Biochemist: An exposed strand offers backbone hydrogen bonds that water can also supply, and the helix beside it mixes greasy side chains with acidic ones. How does a binder satisfy both surfaces? Our target is a KEOPS complex subunit from Methanomassiliicoccales, paired with a 92-residue minibinder.

Target: MQASCLLELDMGSEERARTINRSLEMDNGDHARSWVEGPVLKVDCKAEGLMSLLRTIEDLMACLKVAEEITDVED

Starting binder: SNNRARGSFSLEKLPGGQSRLIITFPRRLFTKRNITSLLEHAGPFQSKPGDMIVIRVLPEEEEEEEEEEEEESREFLAQAEREMAKIRKQLQ

Structural biologist: All structures and binding outcomes here are computed, not measured. Initially, the binder's third strand pairs with the target's strand from L6 to D10, while its first helix and the preceding loop cover target L54, E58 and M61.

Biochemist: Is K32A/I35V/Q46A enhancing, neutral or detrimental for affinity?

Structural biologist: Neutral, by prediction. In the binder's helix, valine still meets target M61, while A32 only grazes target E58. Loop residue A46 gives up glutamine's packing against target A3 and its hydrogen bond to the S4 backbone. These losses seem affordable together. The starting design remains the running best.

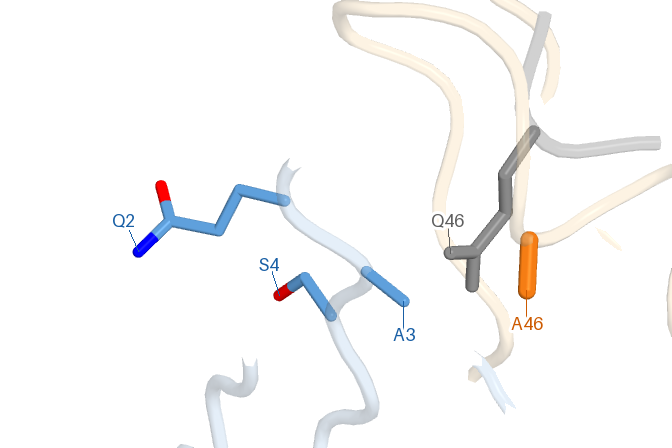
Q46A beside target Q2, A3 and S4, with the old side chain gray, the new one orange and target residues blue. In every panel, a dashed line is a polar contact in that particular model; the text follows the consensus of the predictions, so the two can differ.

Biochemist: Does R56K outperform the running best at binding?

Structural biologist: No, they are predicted to perform alike. Lysine still lies against target E8 from the third strand but lacks arginine's salt bridge, suggesting that this charge pair adds little.

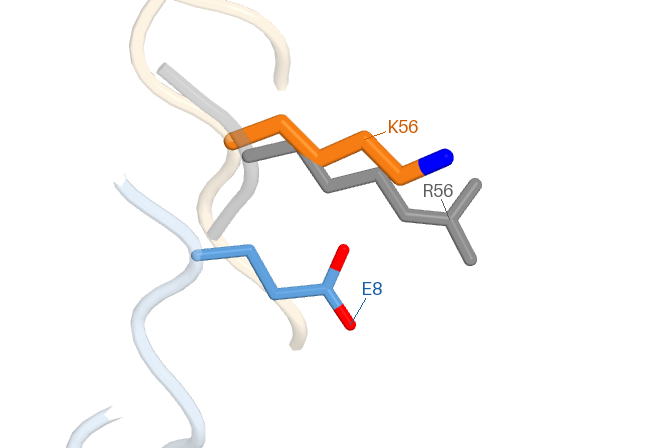
R56K beside target E8.

Biochemist: Does the E40A variant bind more or less avidly?

Structural biologist: About equally, as modelled. This helix glutamate only brushes target L50 and L54, and alanine makes no lasting contact, so there is little to lose.

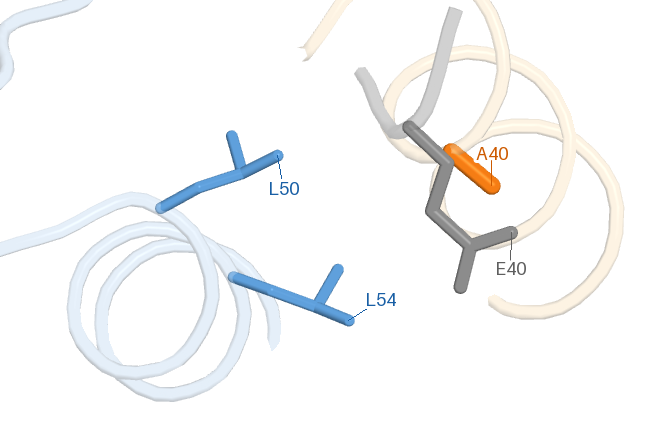
E40A with target L50 and L54.

Biochemist: Is binding gained or reduced with F30I?

Structural biologist: Predicted binding is reduced. The loop phenylalanine bridges L9 on the target's strand and M61 on its helix. Isoleucine retains only M61, and binder I35 loses its own contact with that methionine. The shorter, branched side chain probably cannot span both surfaces as the ring does.

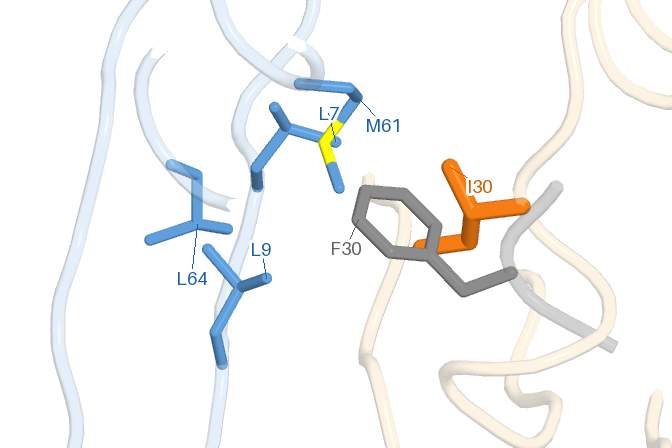
F30I among target L7, L9, M61 and L64.

Biochemist: Is F30I/S47F/I55S expected to keep, gain or lose binding?

Structural biologist: It is expected to lose a great deal, and no reliable bound arrangement emerges. Binder S47 originally just skims target M1, whereas I55 rests on target C5 and L7 and pairs its backbone with L6 and E8. Serine there plausibly removes hydrophobic support, compounding F30I, but the individual effects are unresolved.

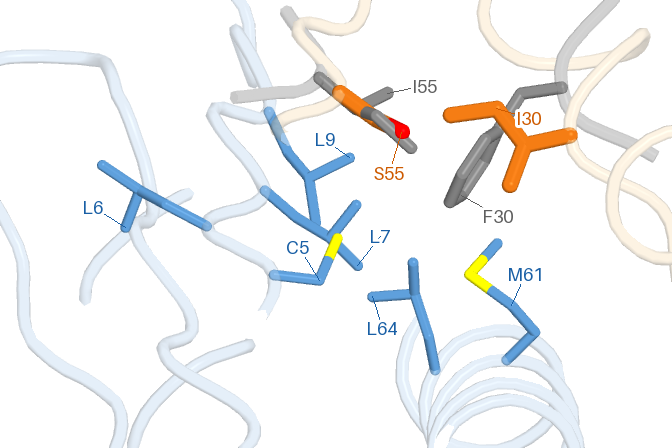
I55S and F30I with target C5, L6, L7, L9, M61 and L64.

Biochemist: Suppose V57G is introduced. What happens to binding?

Structural biologist: It is predicted to weaken. Glycine keeps the backbone hydrogen bond to target E8 but loses the one to D10 and the packing against L9. Binder F30 also leaves target M61, and new contacts with target S4 and I57 do not compensate. Glycine's flexibility may loosen this end of the strand.

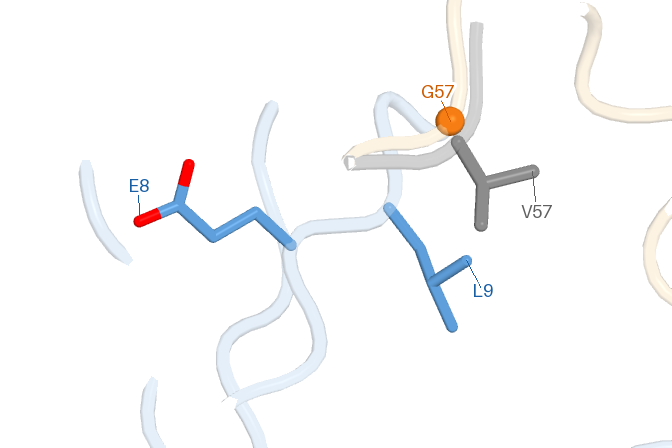
V57G beside target E8 and L9.

Biochemist: How would you classify the effect of F30I/T31M/I35W on affinity?

Structural biologist: Strongly detrimental, as computed. Tryptophan spreads from target M61 onto I57 and E58, and binder M31 reaches target K65. Yet I30 misses target L9, K32 leaves target E58, and V57 loses its backbone bond to target D10. Added bulk on the helix may disturb the strand pairing, although F30I is already costly alone.

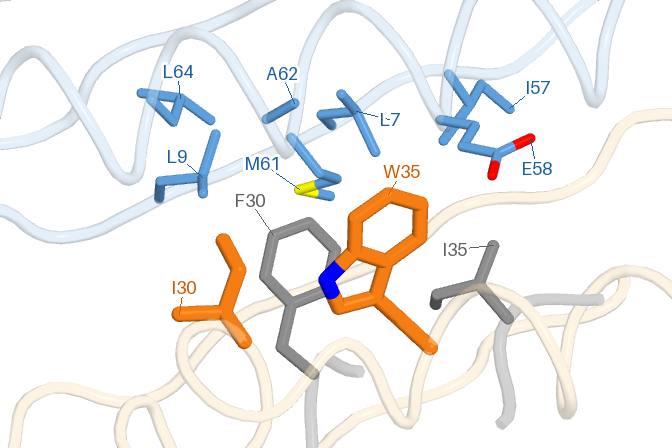
I35W and F30I with target L7, L9, I57, E58, M61, A62 and L64.

Biochemist: Does L39E outperform the running best?

Structural biologist: No, it is predicted to underperform. Leucine sits against target L54, while glutamate lies by L50 and M51 and the binder shifts. Binder F30 trades target L9 for I57, and I35 trades target M61 for L54. A carboxylate probably suits this greasy patch poorly, since burying it means stripping away water.

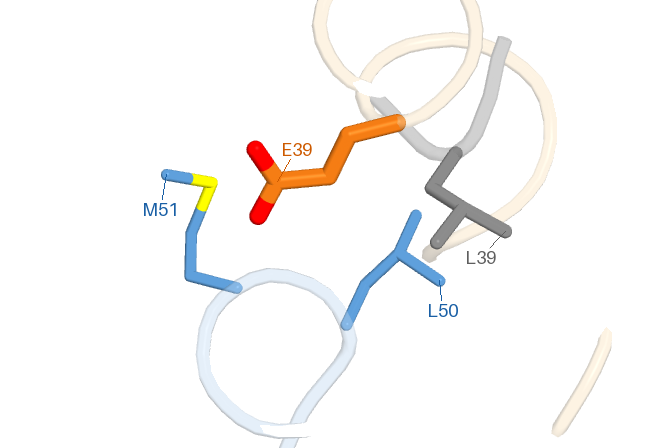
L39E near target L50 and M51, with the old binder laid onto the new pose.

Biochemist: Does K32A/I53L/V57E bind less or more avidly?

Structural biologist: Less avidly, by prediction. Binder A32 and L53 preserve their predecessors' contacts. E57 exchanges packing on target L9 for D10, still hydrogen bonding to D10 but no longer backbone to backbone. Binder F30 loses target M61, and P59 loses target D10, despite some new packing elsewhere. An acid near target E8 and D10 is a plausible culprit, though this variant doesn't isolate it.

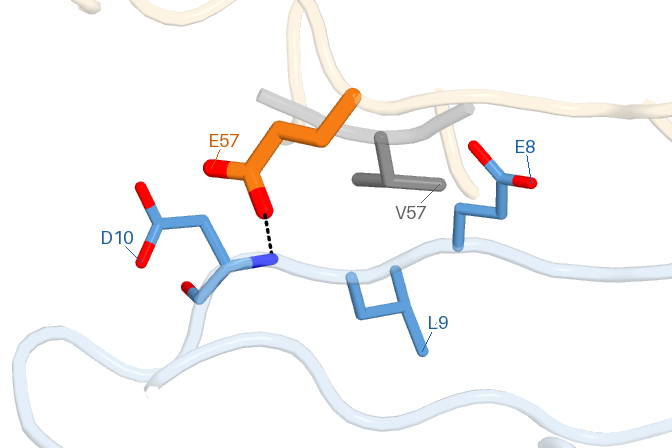
V57E beside target E8, L9 and D10.

Biochemist: With Q46Y, is binding gained or reduced?

Structural biologist: Gained, in the prediction, so this becomes the running best. Tyrosine keeps the hydrogen bond to the target's S4 backbone and extends packing from A3 to M1 and S4. Binder M52 now also touches S4, and I53 pairs with its backbone. A broad ring with a polar tip appears to secure this end of the paired strands.

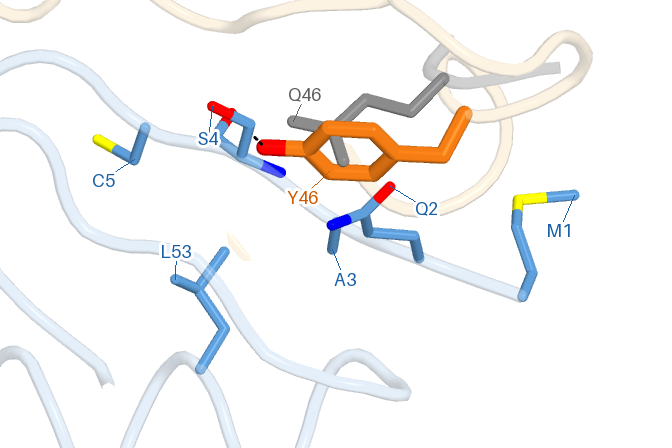
Q46Y with target M1, Q2, A3, S4, C5 and L53.

Biochemist: With Y46 carried forward, should I35V keep, gain or lose binding?

Structural biologist: It is expected to keep it. Both side chains rest against target M61, so isoleucine's extra carbon seems dispensable. With no advantage to valine, I35 stays.

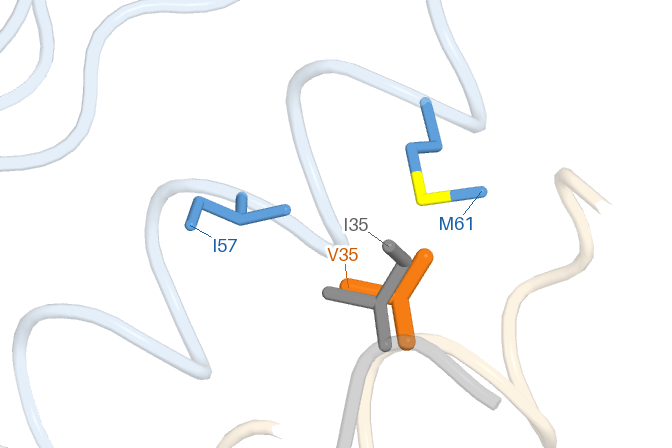
I35V beside target I57 and M61.

Biochemist: What would happen if V57A were introduced?

Structural biologist: Little change in predicted binding, so V57 stays. Like glycine, alanine loses target L9 and the backbone bond to D10, while here binder F30 gains target L7 and Y46 gains target L50. Those losses alone therefore don't explain glycine's penalty. Alanine's more restrained backbone may matter, as may the presence of Y46.

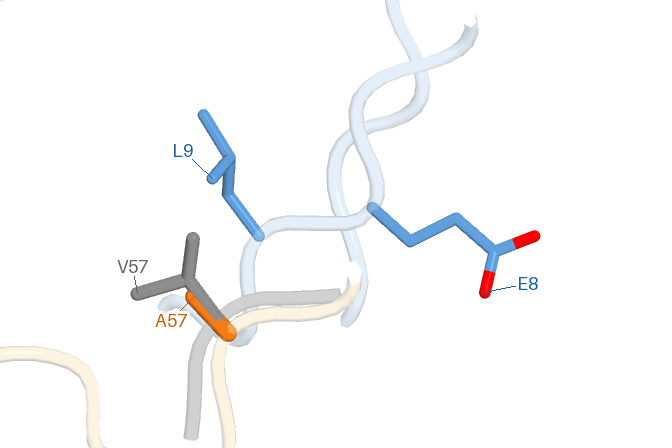
V57A beside target E8 and L9.

Biochemist: Is L58K/P59F/E65T enhancing, neutral or detrimental?

Structural biologist: Enhancing for computed affinity, and all three mutations join the running best. Where proline meets only target D10, F59 covers D10, M11 and G12. Binder Y46 also gains target L50. K58 just brushes D10, where leucine has no stable contact, and position 65 stays clear of the target either way. The ring's larger surface is the likeliest contributor, but its share isn't isolated.

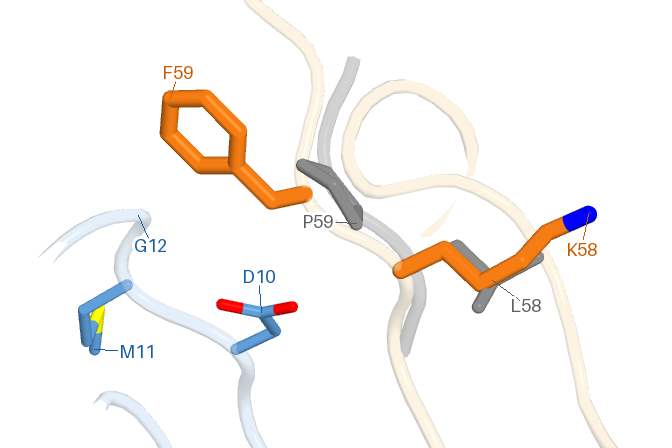
P59F and L58K with target D10, M11 and G12.

Biochemist: Does I53Q/V54M/F59D outperform this new running best?

Structural biologist: No, it is predicted to fall far short, with no trustworthy placement on the target. In the running best, I53 pairs with the backbone of target S4 and L6, V54 lies against target L6 and E8, and F59 covers the target's D10 and following loop. Making position 53 polar and putting an acid near D10 could both hurt.

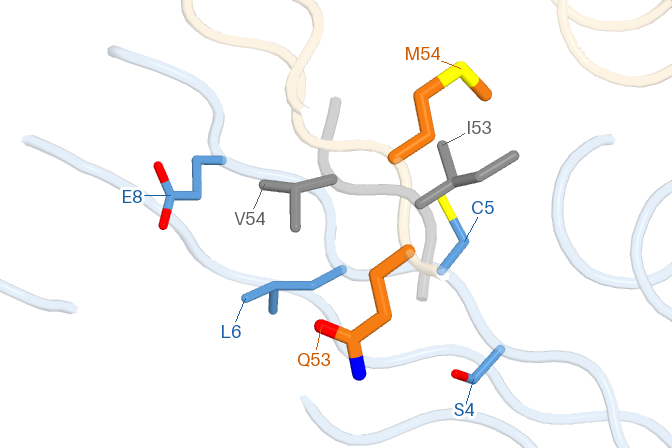
I53Q and V54M with target S4, C5, L6 and E8.

Biochemist: Is the K32R variant a more or less avid binder?

Structural biologist: Much the same, as modelled, so K32 stays. Arginine leans on target M61 instead of E58, and binder T36 loses its contact with target L54. The helix seems to tolerate this rearrangement.

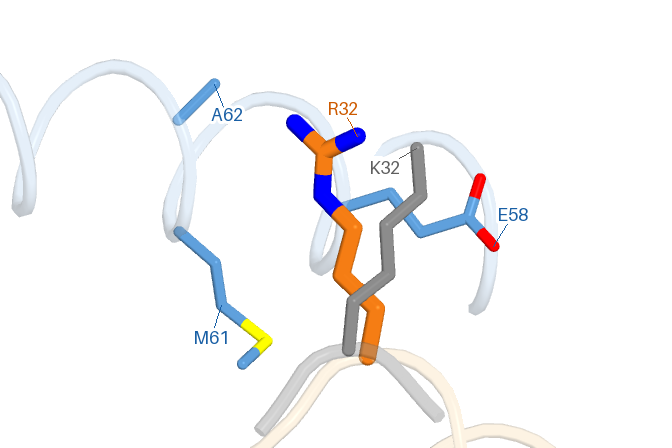
K32R with target E58, M61 and A62.

Biochemist: Does F25Q increase or reduce binding?

Structural biologist: It reduces predicted binding. Neither residue at this position on the binder's second strand holds any contact with the target. Binder F59 trades target G12 for L9, while F30 and I35 gain packing, so the contacts offer no clear explanation. Phenylalanine may support the binder's own fold.

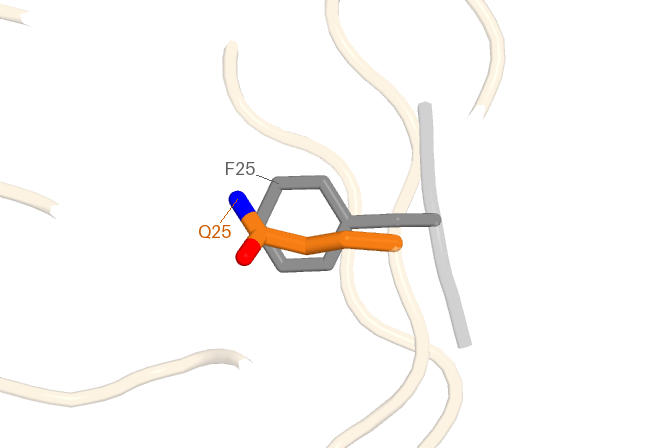
F25Q, with no target residue close enough to be drawn.

Biochemist: Would K58P keep, gain or lose binding?

Structural biologist: It is expected to lose binding. Both residues only graze target D10. Elsewhere, binder T36 loses target L54 and Y46 loses target L50, although M52 gains target L6. Proline lacks an amide hydrogen and restricts the backbone, so it may distort the pairing strand.

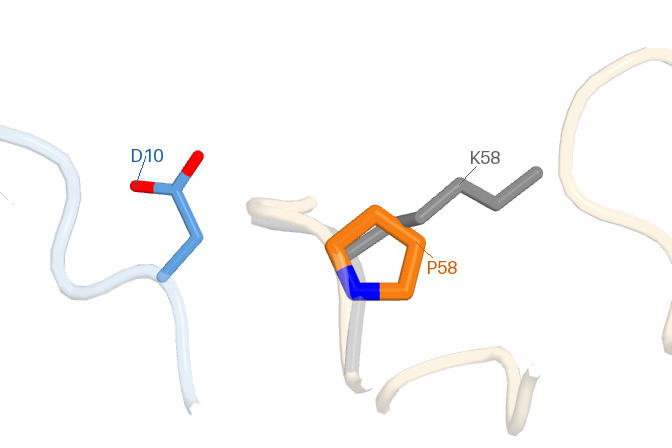
K58P beside target D10.

Biochemist: Suppose the binder carries Y46R/I53T/R56Y. What happens?

Structural biologist: Predicted binding weakens sharply, leaving no dependable complex to inspect. The mutations replace the ring lying on target A3, S4 and L50, put a smaller, polar residue in the pairing strand, and remove the salt bridge to target E8. R56K suggests that the bridge alone is unlikely to account for this.

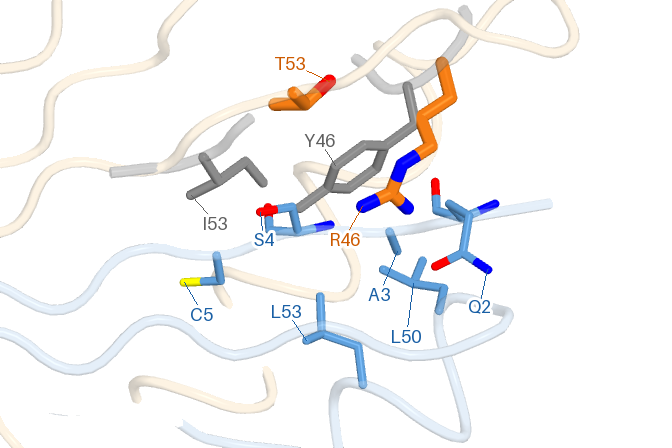
Y46R and I53T laid onto the earlier design's pose, with target Q2, A3, S4, C5, L50 and L53.

Biochemist: How would you classify K32A on its own?

Structural biologist: Neutral for predicted affinity, so it isn't kept. Alanine leaves target E58 and scarcely reaches M61, while binder T36 and Y46 lose target L54 and L50, respectively. Lysine seems optional here, which points to the strand mutations as the trouble in K32A/I53L/V57E.

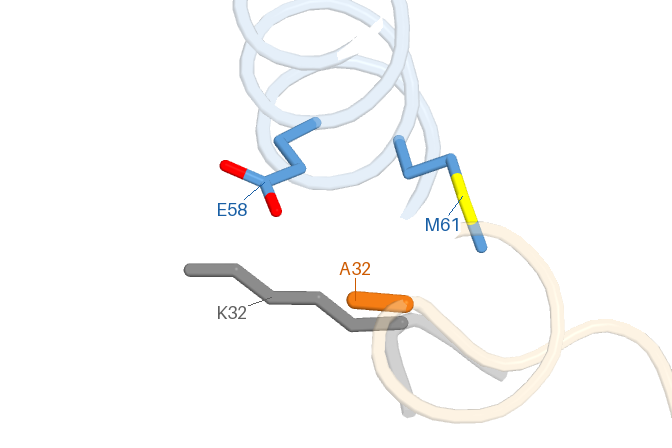
K32A beside target E58 and M61.

Biochemist: Which design is best overall?

Structural biologist: The one carrying Q46Y/L58K/P59F/E65T. It is predicted to bind far better than the start, with a confidently modelled interface.

Final binder: SNNRARGSFSLEKLPGGQSRLIITFPRRLFTKRNITSLLEHAGPFYSKPGDMIVIRVKFEEEEETEEEEEEESREFLAQAEREMAKIRKQLQ

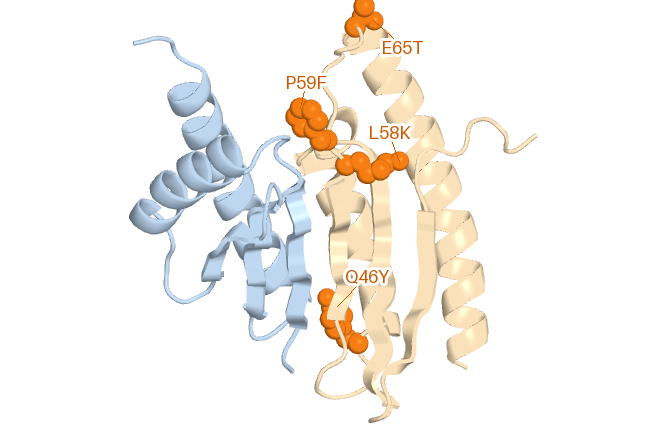
The whole final complex, with the target pale blue, the binder pale orange and side chains that differ from the start as orange spheres.

Biochemist: What does this target want from a binder?

Structural biologist: The predictions favor a strand whose positions 53, 55 and 57 pair with the target's backbone from S4 to D10, with hydrophobic side chains such as V54 and I55 packed alongside. They favor an aromatic residue near each end: tyrosine at 46, which both packs and hydrogen bonds, and probably phenylalanine at 59. Binder F30 should bridge target L9 and M61, with leucine at 39 against target L54 and isoleucine or valine at 35 against M61.

Binder positions 32 and 40 accept alanine, as does 57 with Y46 present, and 56 accepts lysine. The predictions disfavor isoleucine at 30, an acid at 39, glycine at 57, proline at 58 and glutamine at 25, even though that position lies away from the target. Polar replacements at 53, 55, 57 and 59 also look risky, though that evidence comes only from combined mutations.